The starting design is a nanobody modelled against a peptidyl-prolyl cis-trans isomerase.

Target sequence: MTLTPDGLYYHDLALGTGEEAQLNDRVTIHYNGWHPDGTLFDSSVALEEPIQFVLGVREVILGWEVGIRGMKVGGRRILVIPPKLGYGSRGLPGVVPRNATLVFEVRLLDVRDQVLQSYRR

Starting nanobody: QVQLVESGGGVVQPGRSLRLSCAASGSVSRIRFMGWYRQAPGKQRELVASINVGSTITNYADSVKGRFTISRDNSKNTMYLQMNSLKPEDTAVYYCYAIDQSYPAPLDESDYLYWGQGTQVTVSS

In silico complex, binder last:
Amino acid sequence: MTLTPDGLYYHDLALGTGEEAQLNDRVTIHYNGWHPDGTLFDSSVALEEPIQFVLGVREVILGWEVGIRGMKVGGRRILVIPPKLGYGSRGLPGVVPRNATLVFEVRLLDVRDQVLQSYRR
Amino acid sequence: QVQLVESGGGVVQPGRSLRLSCAASGSVSRIRFMGWYRQAPGKQRELVASINVGSTITNYADSVKGRFTISRDNSKNTMYLQMNSLKPEDTAVYYCYAIDQSYPAPLDESDYLYWGQGTQVTVSS
């Protein structure tokens, strides 16, 4: 496990070979989310429906922004997210307990550079 | 914005059943989790059951496992709580809740968490 300055632990299960996810990129991922005891609480894989968001604009919890940045397409990464980078002391009713550490597996499927798409005159 | 309306509450004898409904309307396409909390007189609000809308992963309080079943109608934005073998201890106001699909989002409750107004369930002889 690698510890980031923000307090995130991560481990690469597979290094990707494609585009690198950078700030302001639109990323497409699959994920699984567990409590530390191994109980699955959420999964885009089970839904067969990947999610997309822009890195760096607070569309997702900070642990994902820190942990997904720098991955390359094709990569798989485990994130261990402390409460301060997740849902804090409030949690999510019926889903994430208060002060919970969360474990995610993230698979980076695609990266789109938003600068090229926004450059039109 | 999501609006939640509960129905199906009432007064029943111990050992009988009730089925609660929670109808969601408004901006419902992003709902990821729904569930039920209850609050008995003099007690704190407690989780009863929750469901992940797409994956059907469910969670139950220990006090209701084996007696209550949460489900969702695939063609509607309606969640149900089937309550069997009701006990006096199940007497409470039952609140439906929904969590928006801001995956996984910064915590601003007004952007992601919605509550119904509650429905009374009373189990007495």

Residues are numbered sequentially along each chain, not by an antibody scheme. The nanobody's CDR1 and CDR2 meet the target strand around Asp42. Its framework and part of CDR3 lie against the target's Leu92–Val95 loop, while the middle of CDR3 reaches the target's Arg58–Ile61 loop and Tyr87.

Every structure and binding outcome here is a computed prediction, with no assay behind it. Each variant mutates the baseline, the best design so far, and replaces it only if it does better.

## Variant 1: positions 52 and 104

Q: What do p.Asn52Met in CDR2 and p.Pro104Thr in CDR3 do?

A: They are expected to help greatly, and become part of the baseline. Met52 trades a hydrogen bond to target Asp42 for packing against target Asp42, Ser43 and Leu47. Thr104 loses proline's packing on target Ile61, Trp64 and Phe104, but hydrogen-bonds to the target's Glu59 backbone. The pose shifts, and binder Tyr103 gains hydrogen bonds to target Tyr31, Asp42 and Tyr87. The benefit may come from this reseating as much as from either side chain.

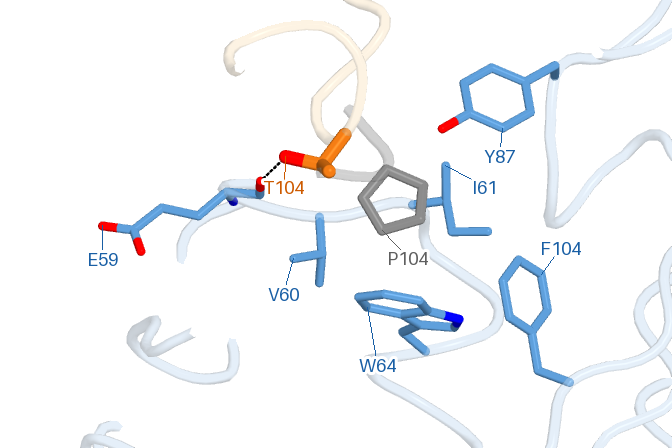
The p.Pro104Thr site beside target Glu59, Val60 and Ile61, with the old side chain gray, the new one orange and target residues blue. In every panel, a dashed line is a polar contact in that particular model; the text follows the consensus of the predictions, so the two can differ.

## Variant 2: position 53

Q: How does p.Val53Tyr in CDR2 fare?

A: It is expected to hurt badly. Like valine, tyrosine only grazes target Leu47, so the larger ring finds no new partner. Binder Arg32 actually gains bonds to target Tyr31 and Asp42, which leaves the loss unexplained by the contacts.

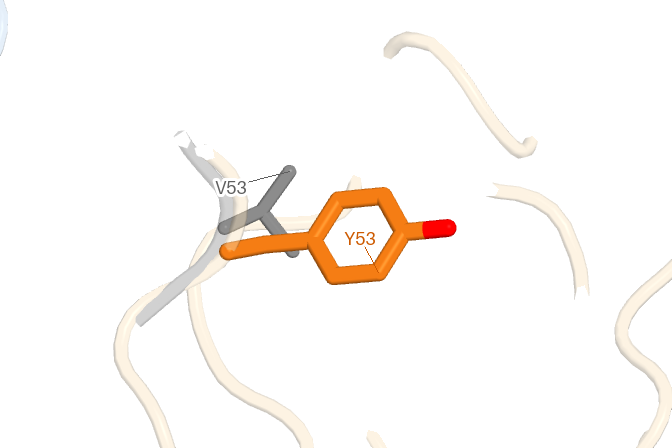
The p.Val53Tyr site, with no target residue close enough to draw.

## Variant 3: position 113

Q: What follows from p.Leu113Asp in CDR3?

A: This mutation is expected to hurt severely. Leu113 rests on target Pro93, whereas the aspartate variant has no reliable binding pose. A charged carboxylate is probably a poor partner for proline's nonpolar ring.

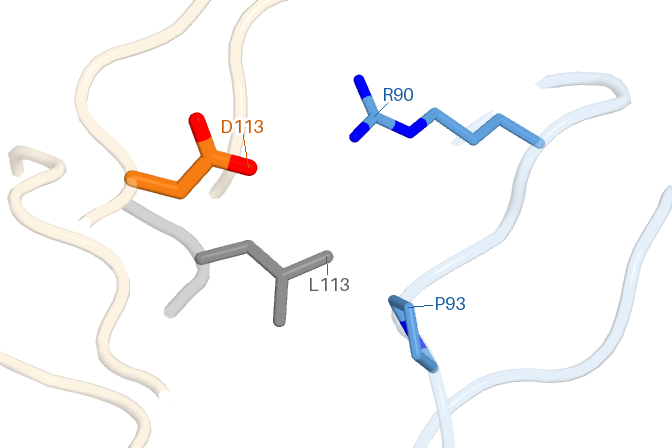
The p.Leu113Asp site near target Arg90 and Pro93.

## Variant 4: positions 32 and 97

Q: What happens with p.Arg32Phe in CDR1 and p.Tyr97Met in CDR3?

A: The pair is expected to hurt a great deal, and cannot be placed confidently on the target. In the baseline, Arg32 lies against target Leu47, while Tyr97 packs on target Pro93 and hydrogen-bonds to its backbone. Methionine lacks tyrosine's ring and hydroxyl, and phenylalanine lacks arginine's charge. Either could be responsible.

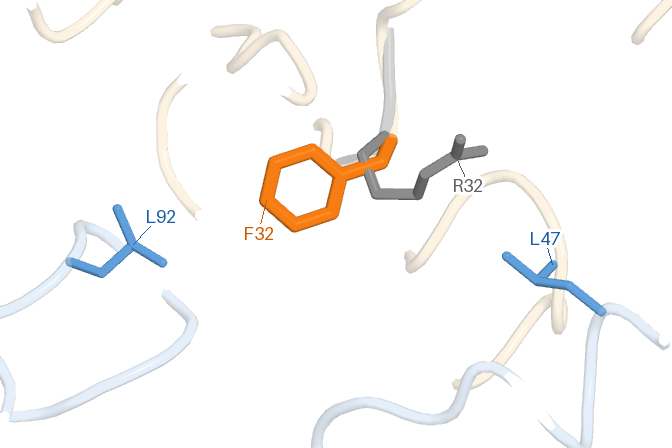
The p.Arg32Phe site near target Leu47 and Leu92, with the variant laid onto the earlier pose.

## Variant 5: positions 33 and 103

Q: How do p.Phe33Leu in CDR1 and p.Tyr103Val in CDR3 turn out?

A: Together they are expected to hurt heavily, leaving no dependable pose. Phe33 covers target Asp42 and Val95, while Tyr103 hydrogen-bonds to target Tyr31 and Asp42 and leans on Leu92. Smaller aliphatic side chains may leave gaps where the rings sit, and valine has no hydroxyl to offer.

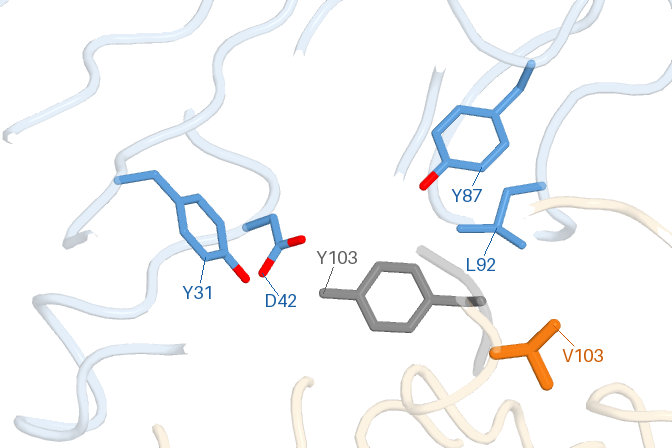
The p.Tyr103Val site near target Tyr31, Asp42 and Leu92, with the variant laid onto the earlier pose.

## Variant 6: positions 54 and 103

Q: What is the effect of p.Gly54Phe in CDR2 with p.Tyr103Phe in CDR3?

A: The combination is expected to hurt. Position 54 only brushes target Leu47 either way. Phe103 packs on target Tyr87 and Leu92 but loses tyrosine's hydrogen bonds, while binder Arg32 takes up target Tyr31 and Asp42. The missing hydroxyl could matter, as could the loss of glycine's flexibility.

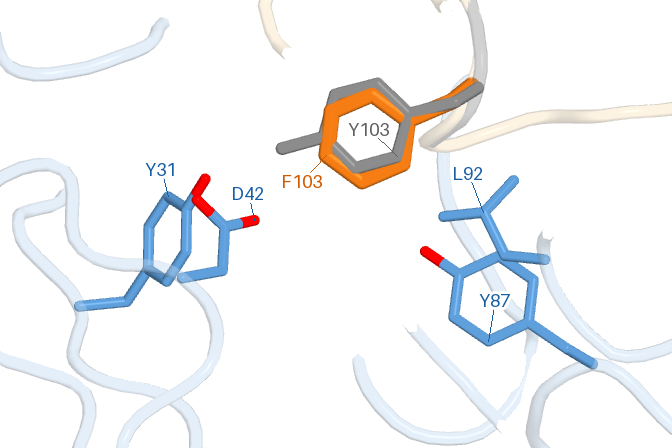
The p.Tyr103Phe site among target Tyr31, Asp42, Tyr87 and Leu92.

## Variant 7: positions 54 and 59

Q: What about p.Gly54Ser and p.Asn59Met, both in CDR2?

A: They are expected to hurt substantially. Ser54 stays at the fringe of target Leu47. Met59 packs on target Phe41 and Val95 but gives up asparagine's hydrogen bond to the target's Gly94 backbone, and binder Thr104 loses its backbone bond to target Ile61. The added packing may not make up for these polar anchors.

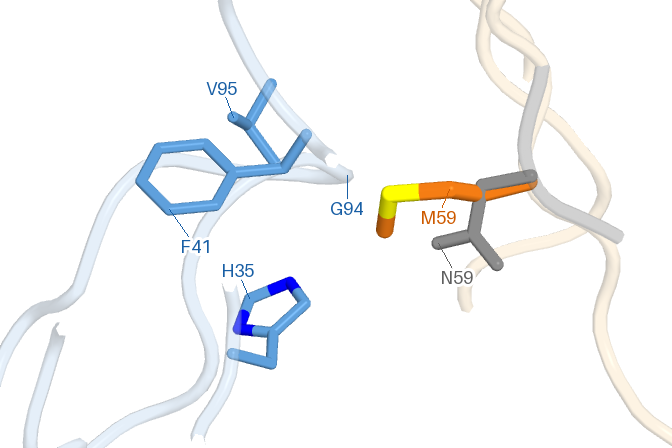
The p.Asn59Met site near target Phe41, Gly94 and Val95.

## Variant 8: positions 59 and 113

Q: Where do p.Asn59Gln in CDR2 and p.Leu113Pro in CDR3 lead?

A: This variant is expected to hurt binding. The longer Gln59 hydrogen-bonds to target His35 and the Val95 backbone instead of Gly94. Pro113 still touches target Pro93, but binder Tyr97 loses its hold on that residue. Either mutation may disturb the fit around this target loop.

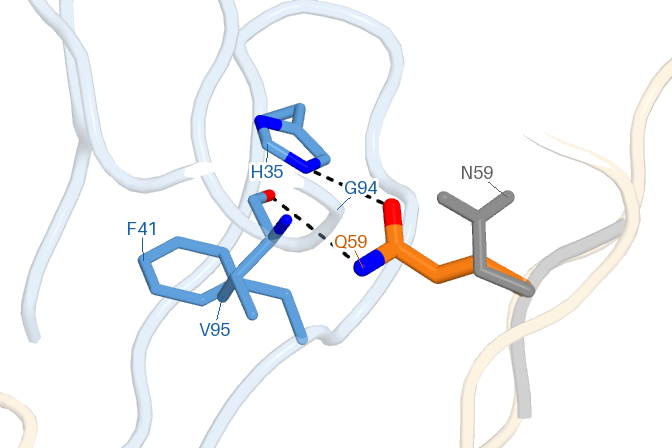
The p.Asn59Gln site near target His35, Gly94 and Val95.

## Variant 9: positions 32 and 33

Q: What comes of p.Arg32Lys and p.Phe33Tyr in CDR1?

A: The pair is expected to help, and both join the baseline. Where arginine lies on target Leu47, Lys32 forms a salt bridge with target Asp42 and a hydrogen bond to Tyr31, partners that binder Tyr103 now stops hydrogen-bonding to. Tyr33 keeps the packing on target Val95 and adds a hydrogen bond to the Phe41 backbone. Both plausibly suit this polar strand edge, though their shares cannot be separated.

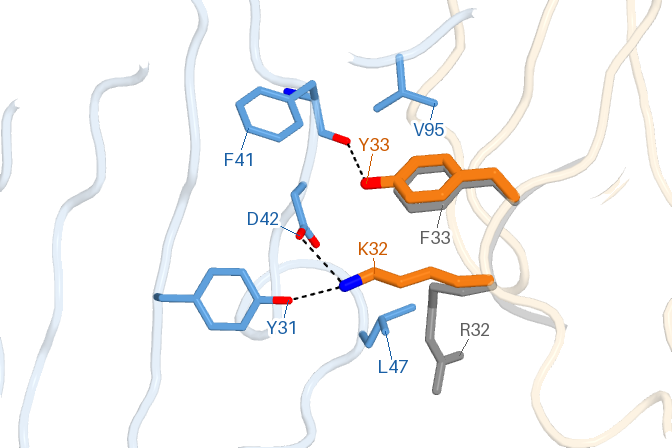
The p.Arg32Lys and p.Phe33Tyr sites near target Tyr31, Phe41, Asp42 and Val95.

## Variant 10: position 112

Q: What does p.Tyr112Trp in CDR3 do?

A: It is expected to help, so it is carried forward. Tyrosine packs on target Leu92 alone, whereas tryptophan spans target Arg90, Leu92 and Pro93. The broader ring probably gains by covering more of this loop's nonpolar surface.

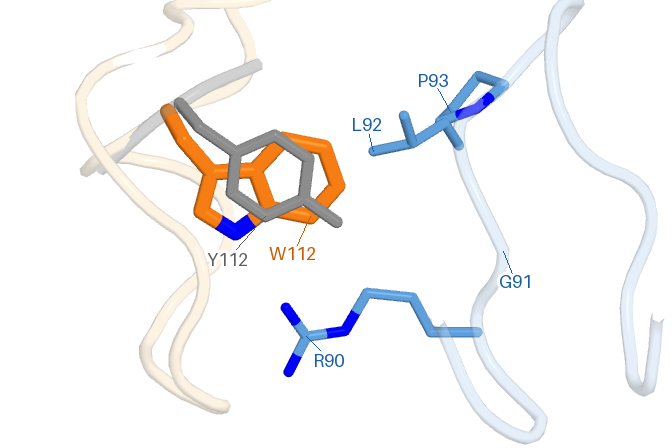
The p.Tyr112Trp site beside target Arg90, Leu92 and Pro93.

## Variant 11: positions 54 and 103

Q: How do p.Gly54Ser in CDR2 and p.Tyr103Phe in CDR3 fare on this baseline?

A: They are expected to hurt sharply. Position 54 still only skims target Leu47. Tyr103 by now just grazes target Arg90, and Phe103 has no lasting contact. Binder Asn59 loses its bond to target Gly94, so the damage may be indirect; the mutated residues' own contacts explain little.

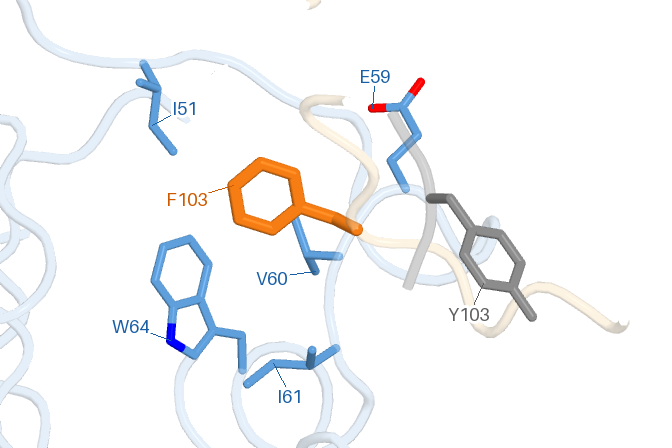
The p.Tyr103Phe site near target Glu59, Val60, Ile61 and Trp64, with the old binder laid onto the new pose.

## Variant 12: positions 100 and 106

Q: What results from p.Asp100Ala and p.Pro106Gly in CDR3?

A: These mutations are expected to help, and the baseline takes both. Neither position touches the target consistently, before or after. However, binder Ser102 gains a backbone hydrogen bond to target Tyr87, and binder Tyr103 settles against target Arg58 and Glu59, while binder Thr104 and Leu107 lose contacts. Removing a charge and a rigid proline may let CDR3 adopt a better-fitting shape.

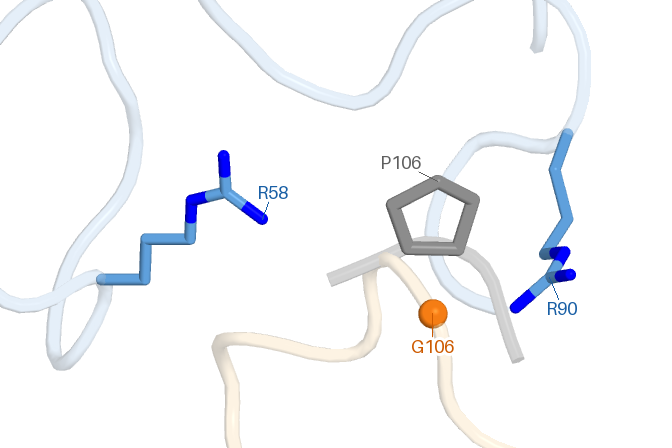
The p.Pro106Gly site near target Arg58 and Arg90.

## Variant 13: positions 97 and 102

Q: What happens with p.Tyr97Trp and p.Ser102Lys in CDR3?

A: The variant is expected to hurt. Trp97 packs on target Gly94, abandoning tyrosine's packing and hydrogen bond at Pro93. Lys102 keeps the backbone bond to target Tyr87 and reaches target Tyr31 and Asp42, but binder Lys32 loses those same partners. The new salt bridge thus seems merely to replace an existing one, while binder Asn59 also lets go of target Gly94.

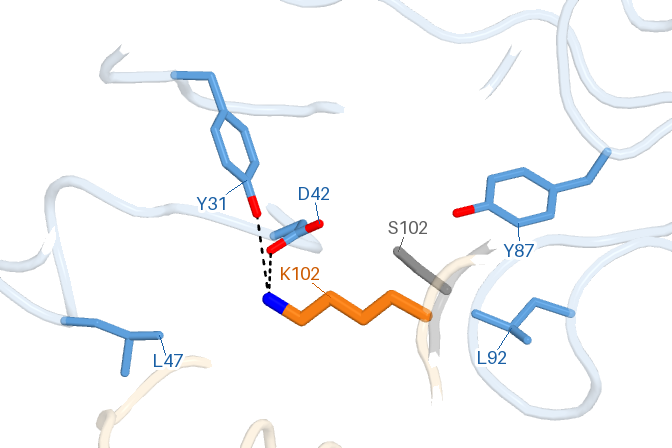
The p.Ser102Lys site near target Tyr31, Asp42 and Tyr87.

## Variant 14: positions 33 and 53

Q: How do p.Tyr33Asn in CDR1 and p.Val53Ala in CDR2 perform?

A: They are expected to hurt considerably, and the pose becomes uncertain. Val53 has only glancing contact with target Leu47, whereas Tyr33 links the target's Phe41 backbone and Val95. Asparagine is probably too short and polar to do that, though the alanine may also contribute.

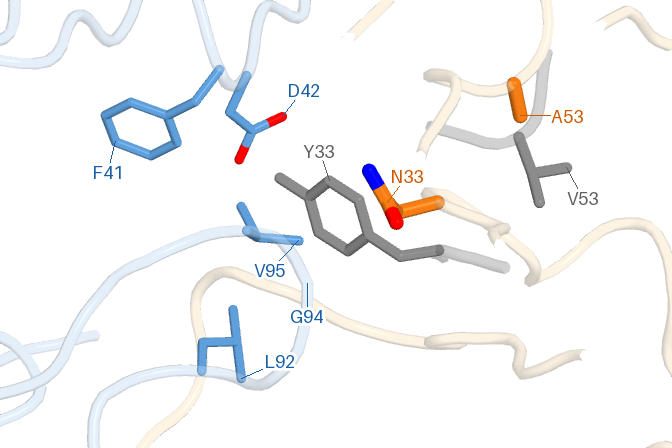
Close-up for p.Tyr33Asn and p.Val53Ala, with target Phe41, Asp42 and Val95.

## Variant 15: positions 52 and 55

Q: What is the result of p.Met52His with p.Ser55Asp in CDR2?

A: The two are expected to hurt strongly. His52 hydrogen-bonds to target Asp42 and packs on it, but loses methionine's contact with target Leu47. Ser55 brushes target Ala46 and Leu47; Asp55 brushes only Ala46. Nonpolar packing may be worth more here than a hydrogen bond, and the added negative charge may be unwelcome near target Asp42.

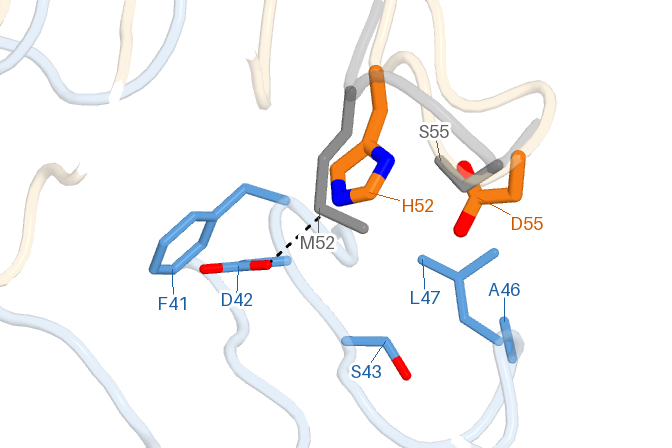
The p.Met52His and p.Ser55Asp sites near target Asp42, Ala46 and Leu47.

## Variant 16: position 33

Q: What does p.Tyr33Ile in CDR1 do alone?

A: It is expected to hurt severely, with no trustworthy pose emerging. Isoleucine lacks both the ring that rests on target Val95 and the hydroxyl that can reach the target's Phe41 backbone. This single mutation suggests that hydrophobicity is not enough here, consistent with the earlier leucine variant.

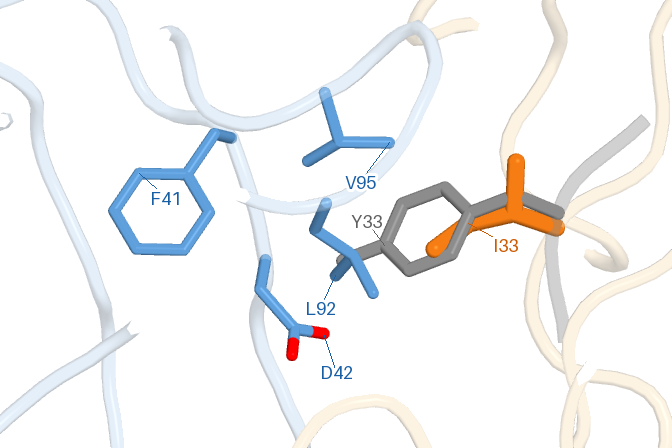
The p.Tyr33Ile site near target Phe41, Asp42 and Val95.

## Variant 17: positions 99 and 107

Q: How do p.Ile99Gln and p.Leu107Ile in CDR3 turn out?

A: Jointly they are expected to hurt a lot. Gln99 keeps isoleucine's contact with target Leu92 but not with Pro93, and Ile107 loses leucine's faint touch on target Arg90. Binder Tyr97's hydrogen bond moves from target Pro93 to Gly94, which binder Asn59 releases. A polar amide probably fits this nonpolar patch less well.

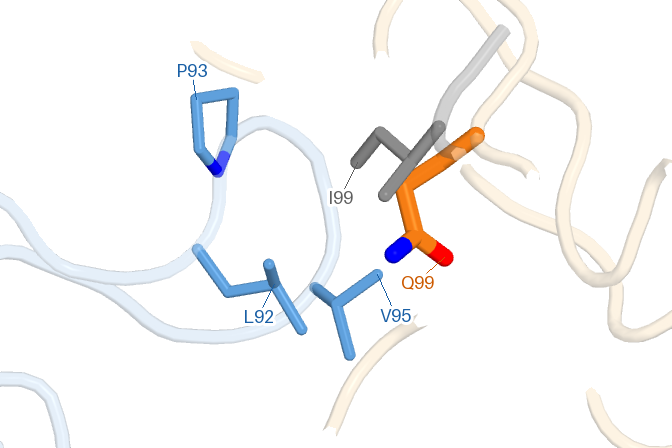
The p.Ile99Gln site near target Leu92, Pro93 and Val95.

## Variant 18: positions 33 and 112

Q: What follows from p.Tyr33Phe in CDR1 and p.Trp112Tyr in CDR3?

A: Restoring these starting residues is expected to hurt greatly. Phe33 packs on target Asp42 and Val95 but cannot hydrogen-bond to the Phe41 backbone. Tyr112 hydrogen-bonds to target Arg90 and packs on Leu92, yet no longer covers Pro93. Losing the broad ring fits variant 10, and the missing hydroxyl at 33 may add to the cost.

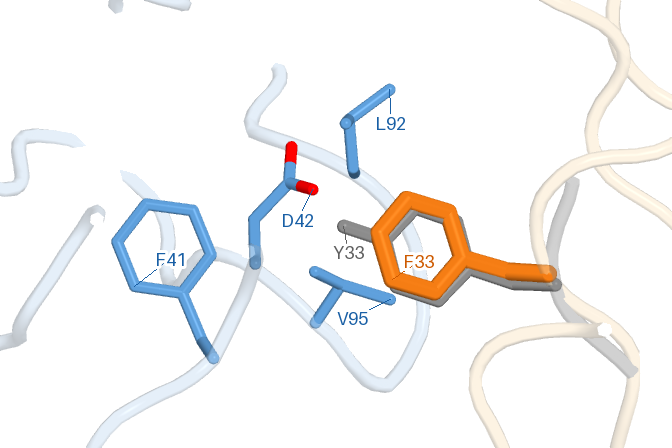
The p.Tyr33Phe site near target Phe41, Asp42 and Val95.

## The final design

The best design is variant 12, carrying p.Arg32Lys, p.Phe33Tyr, p.Asn52Met, p.Asp100Ala, p.Pro104Thr, p.Pro106Gly and p.Tyr112Trp. It is predicted to bind far better than the start, with a confidently modelled interface.

Final nanobody: QVQLVESGGGVVQPGRSLRLSCAASGSVSRIKYMGWYRQAPGKQRELVASIMVGSTITNYADSVKGRFTISRDNSKNTMYLQMNSLKPEDTAVYYCYAIAQSYTAGLDESDWLYWGQGTQVTVSS

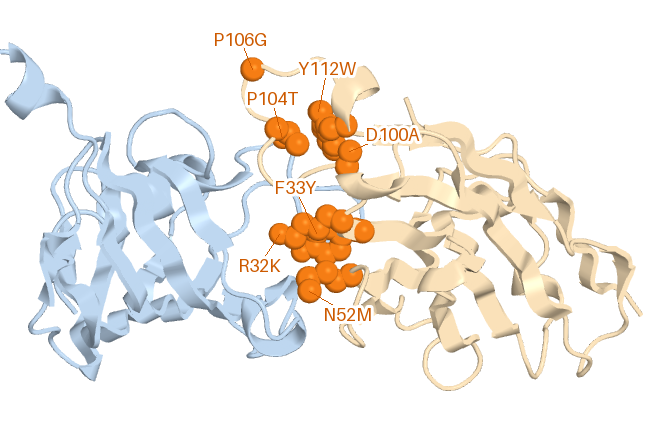
The final complex, with the target pale blue, the binder pale orange and side chains that differ from the start as orange spheres.

## What this target wants

On the target's Arg90–Val95 loop, the predictions favor broad nonpolar cover from binder Trp112, Ile99 and Leu113, together with hydrogen bonds to the loop's backbone from binder Tyr97, Asn59, Ser50 and Tyr37.

Around target Asp42, they favor a positive lysine at binder position 32, an aromatic ring with a hydroxyl at 33, and a nonpolar methionine at 52 reaching target Leu47. In CDR3, they favor Tyr103 against the target's Arg58–Ile61 loop, with small residues at binder positions 100 and 106.

They disfavor a negative charge facing target Pro93, non-aromatic residues at binder position 33 and tyrosine at 53. Variants that replace binder Gly54, Asn59, Tyr97 or Tyr103, or add a lysine competing for target Asp42, also fare worse, though those lessons rest on paired mutations and are less certain.